Q: What chemical problem does this site on the metal-sulfur cluster biosynthetic enzyme from Sphaerotilus hippei pose for a nanobody?

A: It sets oily and aromatic side chains beside an acidic loop, so a binder has to bury the former while leaving the charges with partners or water. Every structure and binding outcome here is predicted, not measured.

Q: These are the sequences, each numbered sequentially rather than by an antibody scheme.

Target: MNPVVSPPLPMPPDLHAAVLDALARVHDPEMGENLVDLGLVLDVALAAGELRVTLIPTSVTCPMADVILDDAWVEVERICPPGLAVEVAMDWDTAWSPERLAPALKARFGW

Starting nanobody: QVQLVESGGGSVQAGGSLRLSCAASGQGGRIVLMGWFRQAPGKEREGVAALFVVGGSTYYADSVKGRFTVSLDNAKNTVYLQMNSLKPEDTALYYCAALARVTTPGGGGSLEGYWGQGTQVTVSA

Predicted complex (target, then binder):
């Protein structure tokens, strides 16, 4: 039997934008840059009862991962509609890529 | 303002190795991301490797993965690109680049891009 996974629901564009705005207020404490601009937000998904955020770490042993997860949770919870539980997790298996940088930063880096 | 100077380029036969260096200097902000780019004759510039200065996460283009290694020496403010098992298609002008946080007069900052002049790598069959 396959594990039970809540199927994703259509993500309203205004909710998606609000989550990204919330995540843009979260900074990597060592780099001082926000998660959205650094391309560290892998996915934002809506499921029954849940608003799920998945992040990419910048290190396999990032000592600040718990702080980043907690800060992201706090900011997303602030804008979360009633009735949804916020879940924030790191995907330790997805590699970051410079293609994920915000367009302005990608251009300045030259990627 | 950050200045980047590449060195270590040269000519080598296929299967050989070279190590490129990119020395960062000057008064500037905190470097966040460093990378290596290359441009072969008649081709567009492409990203080769990147490294988060803090935390050390790396990225490699598929064409160089397993053959090239990027590393940082914080004491010398120098990033390296070790290139092993070189192929003729690796022939290019190699550039280093950085994103660095630059403090503005208002106390804030922004990430700005900096580029080196390039160093030539030529791999003969």
């Amino acid at each position: 039997m396959n594990p039970v996974v809540s199927p994703p629901l259509p993500m309203p564009p205004d909710l998606h934008a609000a989550v990204l705005d919330a995540l843009a207020r979260v900074h990597d404490p060592e780099m001082g840059e926000n998660l959205v601009d650094l391309g560290l937000v892998l996915d934002v998904a809506l499921a029954a009862g849940e608003l799920r955020v998945t992040l990419i770490p910048t290190s396999v042993t990032c000592p600040m991962a718990d702080v980043i997860l907690d800060d992201a949770w706090v900011e997303v919870e602030r804008i979360c509609p009633p009735g949804l539980a916020v879940e924030v997790a790191m995907d330790w298996d997805t590699a970051w890529s410079p293609e994920r940088l915000a367009p302005a930063l990608k251009a300045r880096f030259g990627w | 303002q950050v200045q980047l100077v590449e060195s270590g380029g040269g000519s080598v036969q296929a299967g050989g190795s070279l190590r490129l260096s990119c020395a960062a200097s000057g008064q500037g902000g905190r470097i966040v991301l460093m990378g290596w780019f290359r441009q072969a004759p008649g081709k567009e510039r492409e990203g080769v490797a990147a490294l988060f200065v803090v935390g050390g996460s790396t990225y490699y283009a598929d064409s160089v993965k397993g053959r090239f290694t990027v590393s940082l020496d914080n004491a010398k403010n120098t990033v390296y690109l070790q290139m092993n098992s070189l192929k003729p298609e690796d022939t290019a002008l190699y550039y280093c680049a950085a994103l660095a946080r630059v403090t503005t007069p208002g106390g804030g900052g922004s990430l700005e891009g900096y580029w080196g002049q390039g160093t030539q790598v030529t791999v003969s069959a």

Changes are always in the binder. What does A97→V do in CDR3?

A: A97 rests against target F109. With valine, predicted binding is much weaker, and no reliable pose emerges. There is probably no room for a branched side chain beside that ring.

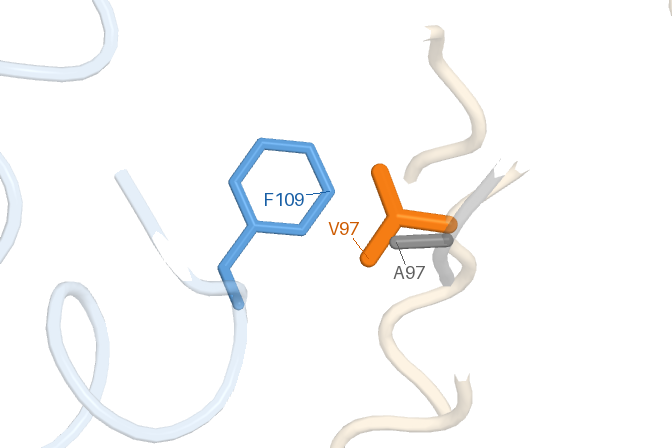
A97→V beside target F109, with the old side chain gray, the new one orange and target residues blue. Here and below, any dashes link polar atoms that lie close in one sampled model; the description keeps to bonds found in a majority of the models.

Q: And A97→D?

A: This replaces the same methyl against target F109, and it underperforms badly in silico. The model cannot place the binder confidently, perhaps because aspartate adds both bulk and a buried charge.

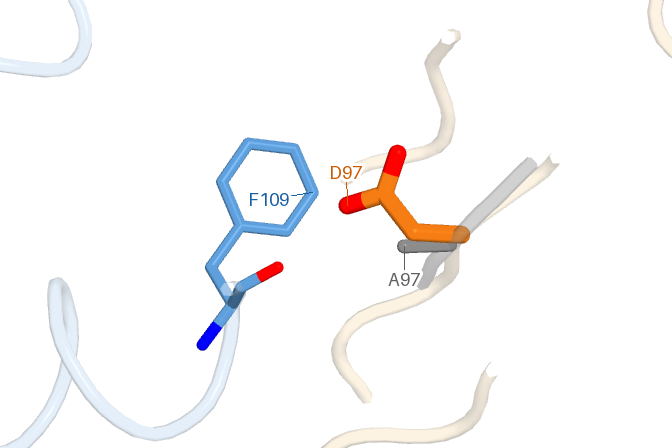
A97→D beside target F109.

Q: What about R30→P + F52→I + Y59→R?

A: In CDR1, R30 hydrogen-bonds to the backbone of target E30 and M31. In CDR2, F52 touches target M31, T58 and W96, and Y59 touches target S97, P98 and W111. The variant is far less likely to bind, by the model, and has no dependable pose. A hydrogen-bond donor and two rings go at once, so no single cause stands out.

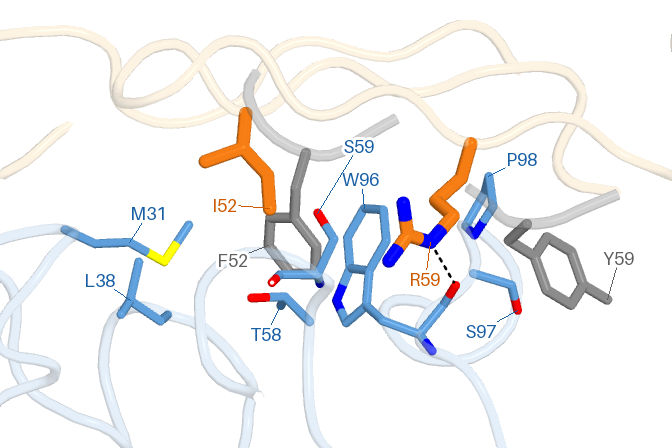
F52→I + Y59→R near target M31, W96 and P98.

Q: How does G113→L fare in CDR3?

A: G113 only grazes target R108. Predicted binding is weaker. The leucine reaches target R108 and F109, but binder A50 and A97 lose F109, suggesting that the added bulk disturbs the packing around it.

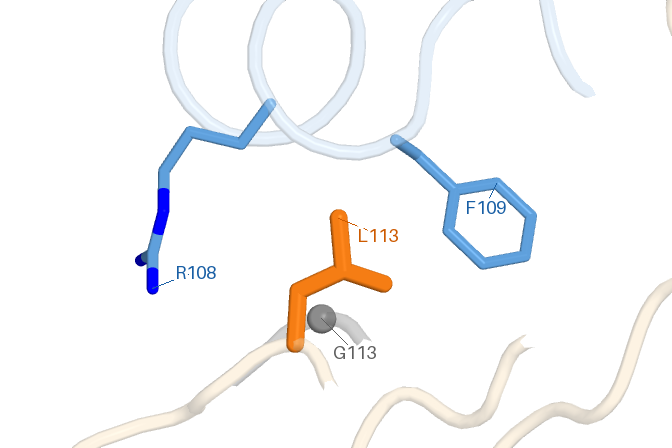
G113→L near target R108 and F109.

Q: What happens with Y59→H?

A: Y59 lies against target S97, P98 and W111. Histidine heavily underperforms in silico, leaving the pose uncertain. Its smaller, more polar ring probably covers the proline and tryptophan poorly.

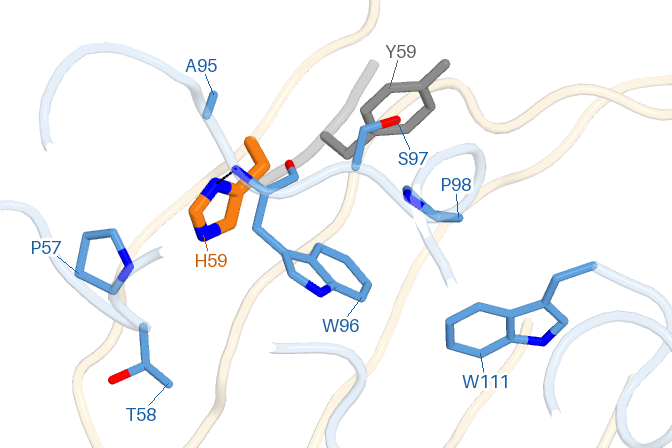
Y59→H near target S97, P98 and W111.

Q: And V54→T in CDR2?

A: V54 leans on target E30. Predicted binding is much weaker, with no trustworthy pose. Threonine keeps the shape but trades a methyl for a hydroxyl, so nonpolar character may matter, though this contact hardly explains so large a drop.

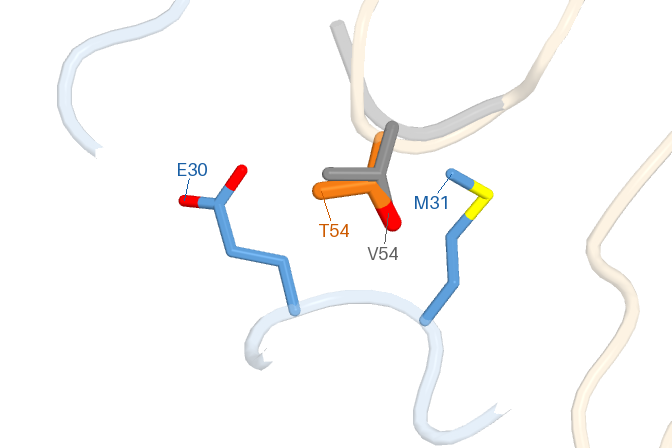
V54→T near target E30 and M31.

Q: What of V32→W + G35→Y + L111→D?

A: In CDR1, V32 touches target M31 and G35 brushes target F109. In CDR3, L111 meets target E33 and L105, and its backbone hydrogen-bonds to target R108. By the model, the variant is far less likely to bind, and it finds no convincing pose. The new rings could crowd the interface, or the aspartate could repel target E33.

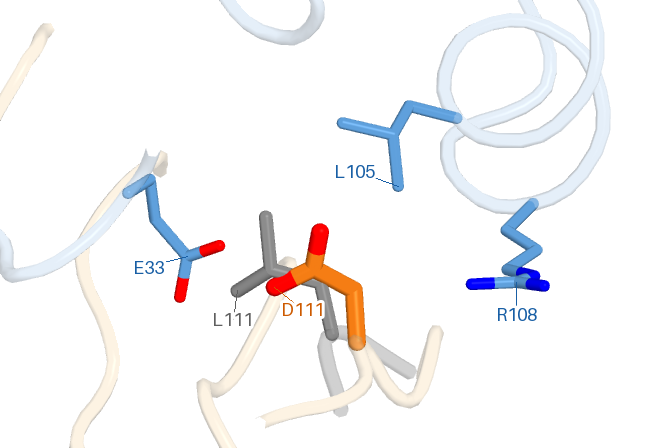
L111→D near target E33, L105 and R108.

Q: What does F52→Y do?

A: F52 nestles among target M31, T58 and W96. Predicted binding is far weaker, and the pose becomes unreliable. This largely nonpolar pocket may offer the added hydroxyl neither space nor a partner.

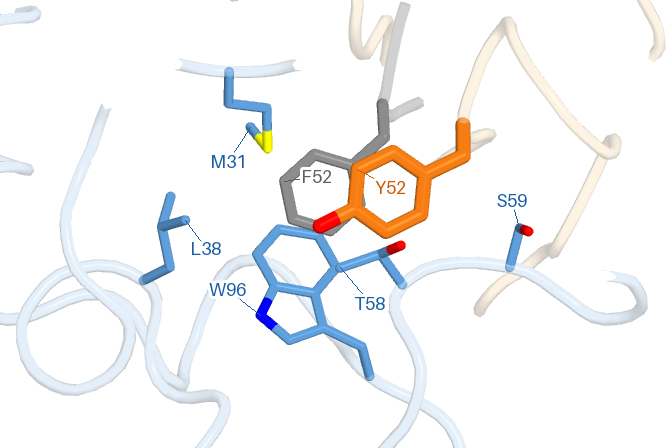
F52→Y among target M31, T58 and W96.

Q: How about R30→T + A98→V + R101→K?

A: R30 bonds to the backbone of target E30 and M31, and CDR3's A98 skims target F109. R101, also in CDR3, bonds to the backbone of target G32 and forms a salt bridge with target E33. Predicted binding is about level, so the starting design remains the current lead.

The threonine makes no lasting contact, the valine still skims, and the lysine keeps only the backbone bond. Binder R45 and F52 gain contacts with target G110 and L40, respectively. Either those compensate or the lost polar contacts contribute little.

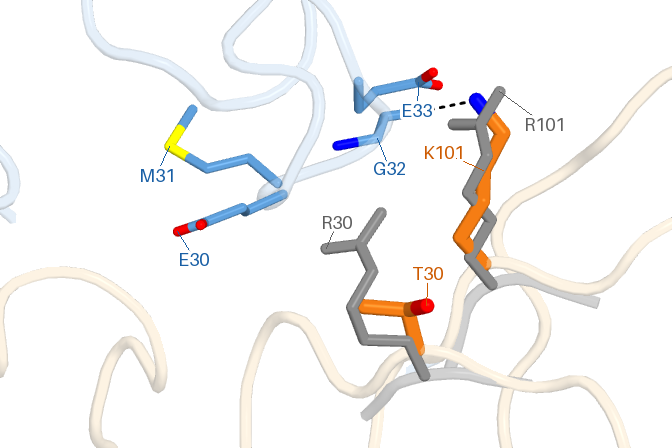
R30→T + R101→K near target E30, M31, G32 and E33.

Q: And L33→I in CDR1?

A: L33 sits against target W96 and F109. The variant strongly outperforms in silico and becomes the current lead. Isoleucine keeps both contacts and adds target L101. Binder R30 gains a salt bridge to target E33, binder V32 moves from target M31 to E33, and binder A50 reaches target W96. Branching nearer the backbone probably fits this hydrophobic hollow better at the same size.

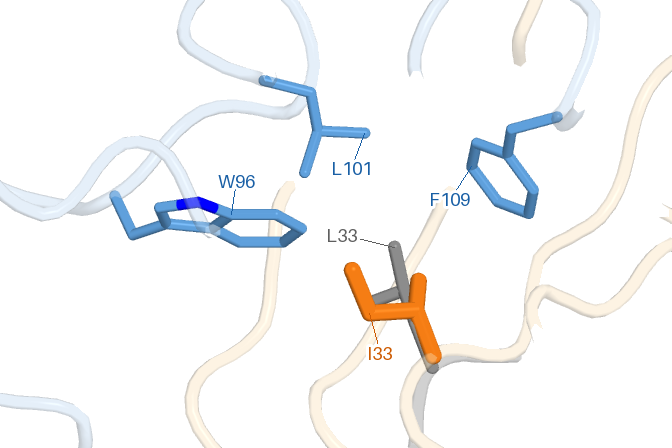
L33→I among target W96, L101 and F109.

Q: With I33 in place, what about T58→Y + Y59→L + G113→M?

A: Binder T58 in CDR2 grazes target W96, Y59 covers target W96, S97, P98 and W111, and G113 brushes target R108. Predicted binding is much weaker than for the current lead.

The pose shifts. The new tyrosine finds no stable contact, the leucine keeps only target P98 and W111, and the methionine meets target F109. Binder I33 loses target W96, and binder R30 loses its salt bridge. Reduced coverage of target W96 may contribute, but the changes cannot be separated.

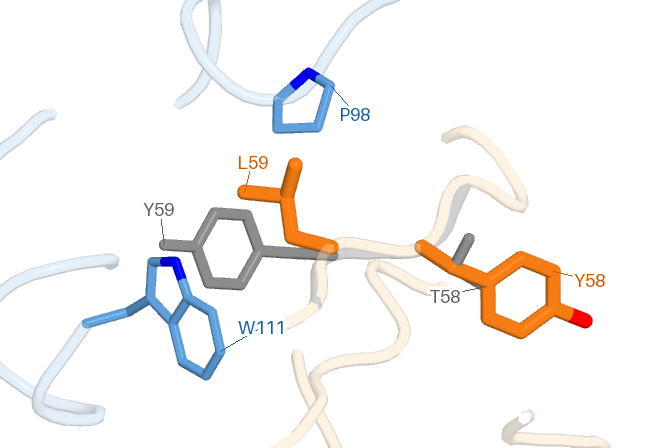
T58→Y + Y59→L with target P98 and W111.

Q: What comes of F52→L + G55→K + L99→F?

A: F52 now touches target M31, L38, L40, T58 and W96. G55 in CDR2 skims target T58 and S59, and L99 in CDR3 meets target R108 and F109. The combination underperforms by a wide margin in silico.

The lysine forms salt bridges with target D28 and E30, and the phenylalanine trades target R108 for L105. However, the leucine misses target L38 and L40, binder A50 loses target F109, and binder S57 loses a backbone bond to target T58. The new charge pairs apparently cannot offset the disturbed fit.

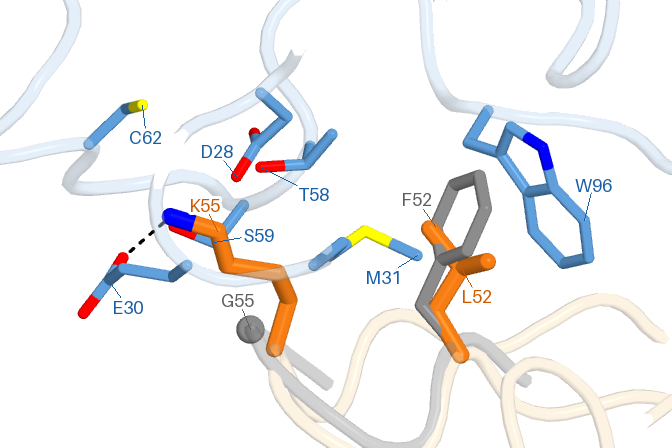
F52→L + G55→K near target D28, E30, M31, T58 and W96.

Q: And G29→A + G55→N + T58→P?

A: G29 in CDR1 has no regular target contact, G55 skims target T58 and S59, and binder T58 grazes target W96. This variant is more likely to bind, by the model, and all three changes enter the current lead.

The asparagine lightly touches target E30, M31, T58 and S59, while the alanine and proline hold no contact. Binder F52 even loses target L38 and L40, so contacts do not explain the gain. Stiffer loops might, but no one change can take the credit.

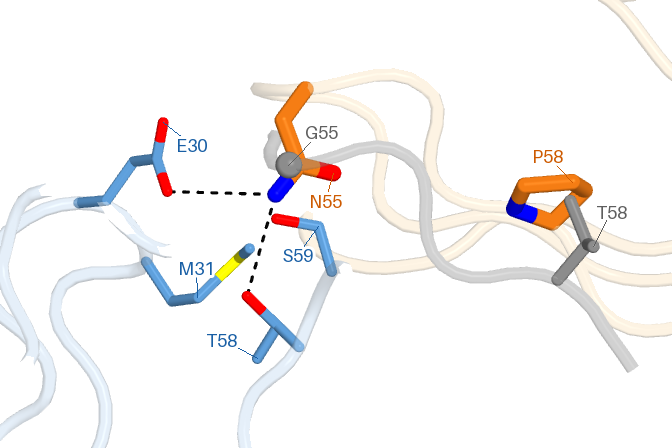
G55→N + T58→P near target E30, M31, T58 and S59.

Q: From there, what does N55→F do?

A: N55 only brushes target E30, M31, T58 and S59. Predicted binding is weaker. The ring lies against target E30, and binder F52 regains target L38 and L40. An oily ring may be a poor neighbor for that carboxylate.

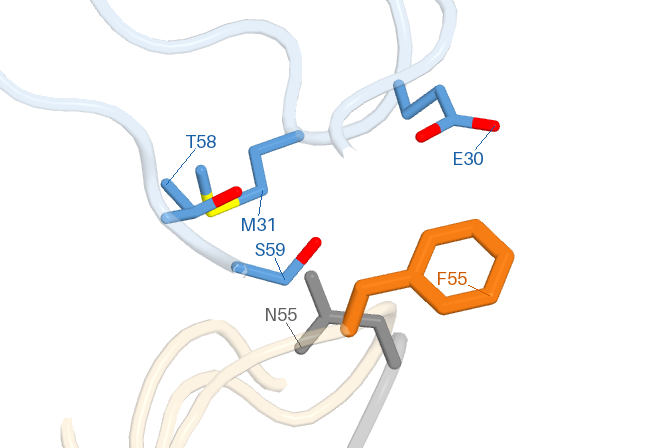
N55→F near target E30, M31, T58 and S59.

Q: What about I33→L + F52→S + G113→S?

A: I33 contacts target W96, L101 and F109, F52 contacts target M31, T58 and W96, and G113 grazes target R108. The variant greatly underperforms in silico and has no credible pose. It undoes the earlier isoleucine gain, and serine probably leaves the ring's pocket unfilled.

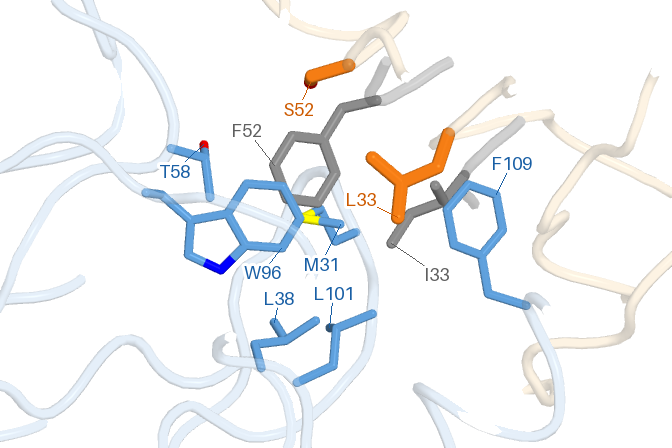
I33→L + F52→S near target M31, W96, L101 and F109.

Q: And I33→A + F52→L + L99→F?

A: I33 and F52 flank target W96, while I33 and L99 both touch target F109. Predicted binding is far weaker, again without a reliable pose. Shrinking both residues around target W96 plausibly leaves a gap, though the new ring could also interfere.

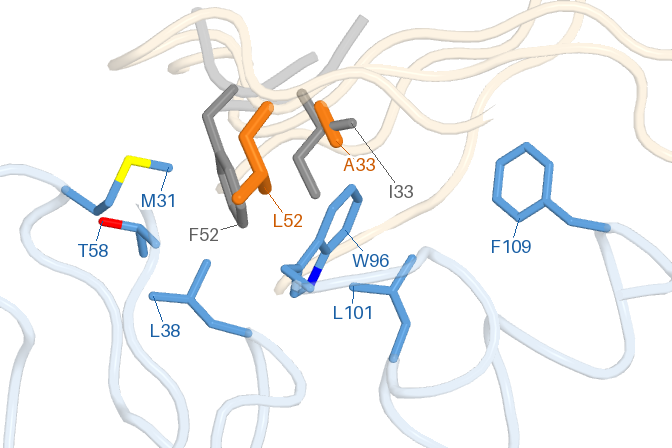
I33→A + F52→L near target M31, W96, L101 and F109.

Q: Which design is best overall?

A: The one carrying G29→A + L33→I + G55→N + T58→P. Its modelled interface is confident, and its predicted binding is much stronger than the starting design's.

Final nanobody: QVQLVESGGGSVQAGGSLRLSCAASGQGARIVIMGWFRQAPGKEREGVAALFVVNGSPYYADSVKGRFTVSLDNAKNTVYLQMNSLKPEDTALYYCAALARVTTPGGGGSLEGYWGQGTQVTVSA

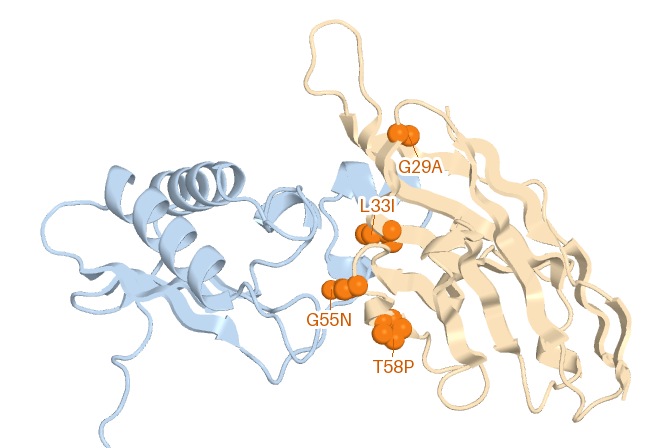
The final complex, with the target pale blue, the binder pale orange and side chains that differ from the start as orange spheres.

Q: What does this target want from a binder?

A: The predictions favor a close nonpolar fit around target W96, F109 and W111. On the binder, that means isoleucine at 33, phenylalanine at 52, tyrosine at 59 and a small alanine at 97, with A50, L99, L111 and framework F37 and W115 completing the surface. At the acidic loop, they favor binder V54 against target E30 and M31. Binder R30 and R101 pair with target E33, though similar salt bridges may be dispensable. Binder A29, N55 and P58 are favored as a set.

The predictions argue against bulk or charge at binder position 97, a hydroxyl at 52 or 54, histidine at 59, and large hydrophobic side chains at 55 or 113. Extra contacts seem to help little when they disturb the fit around the target's aromatic rings.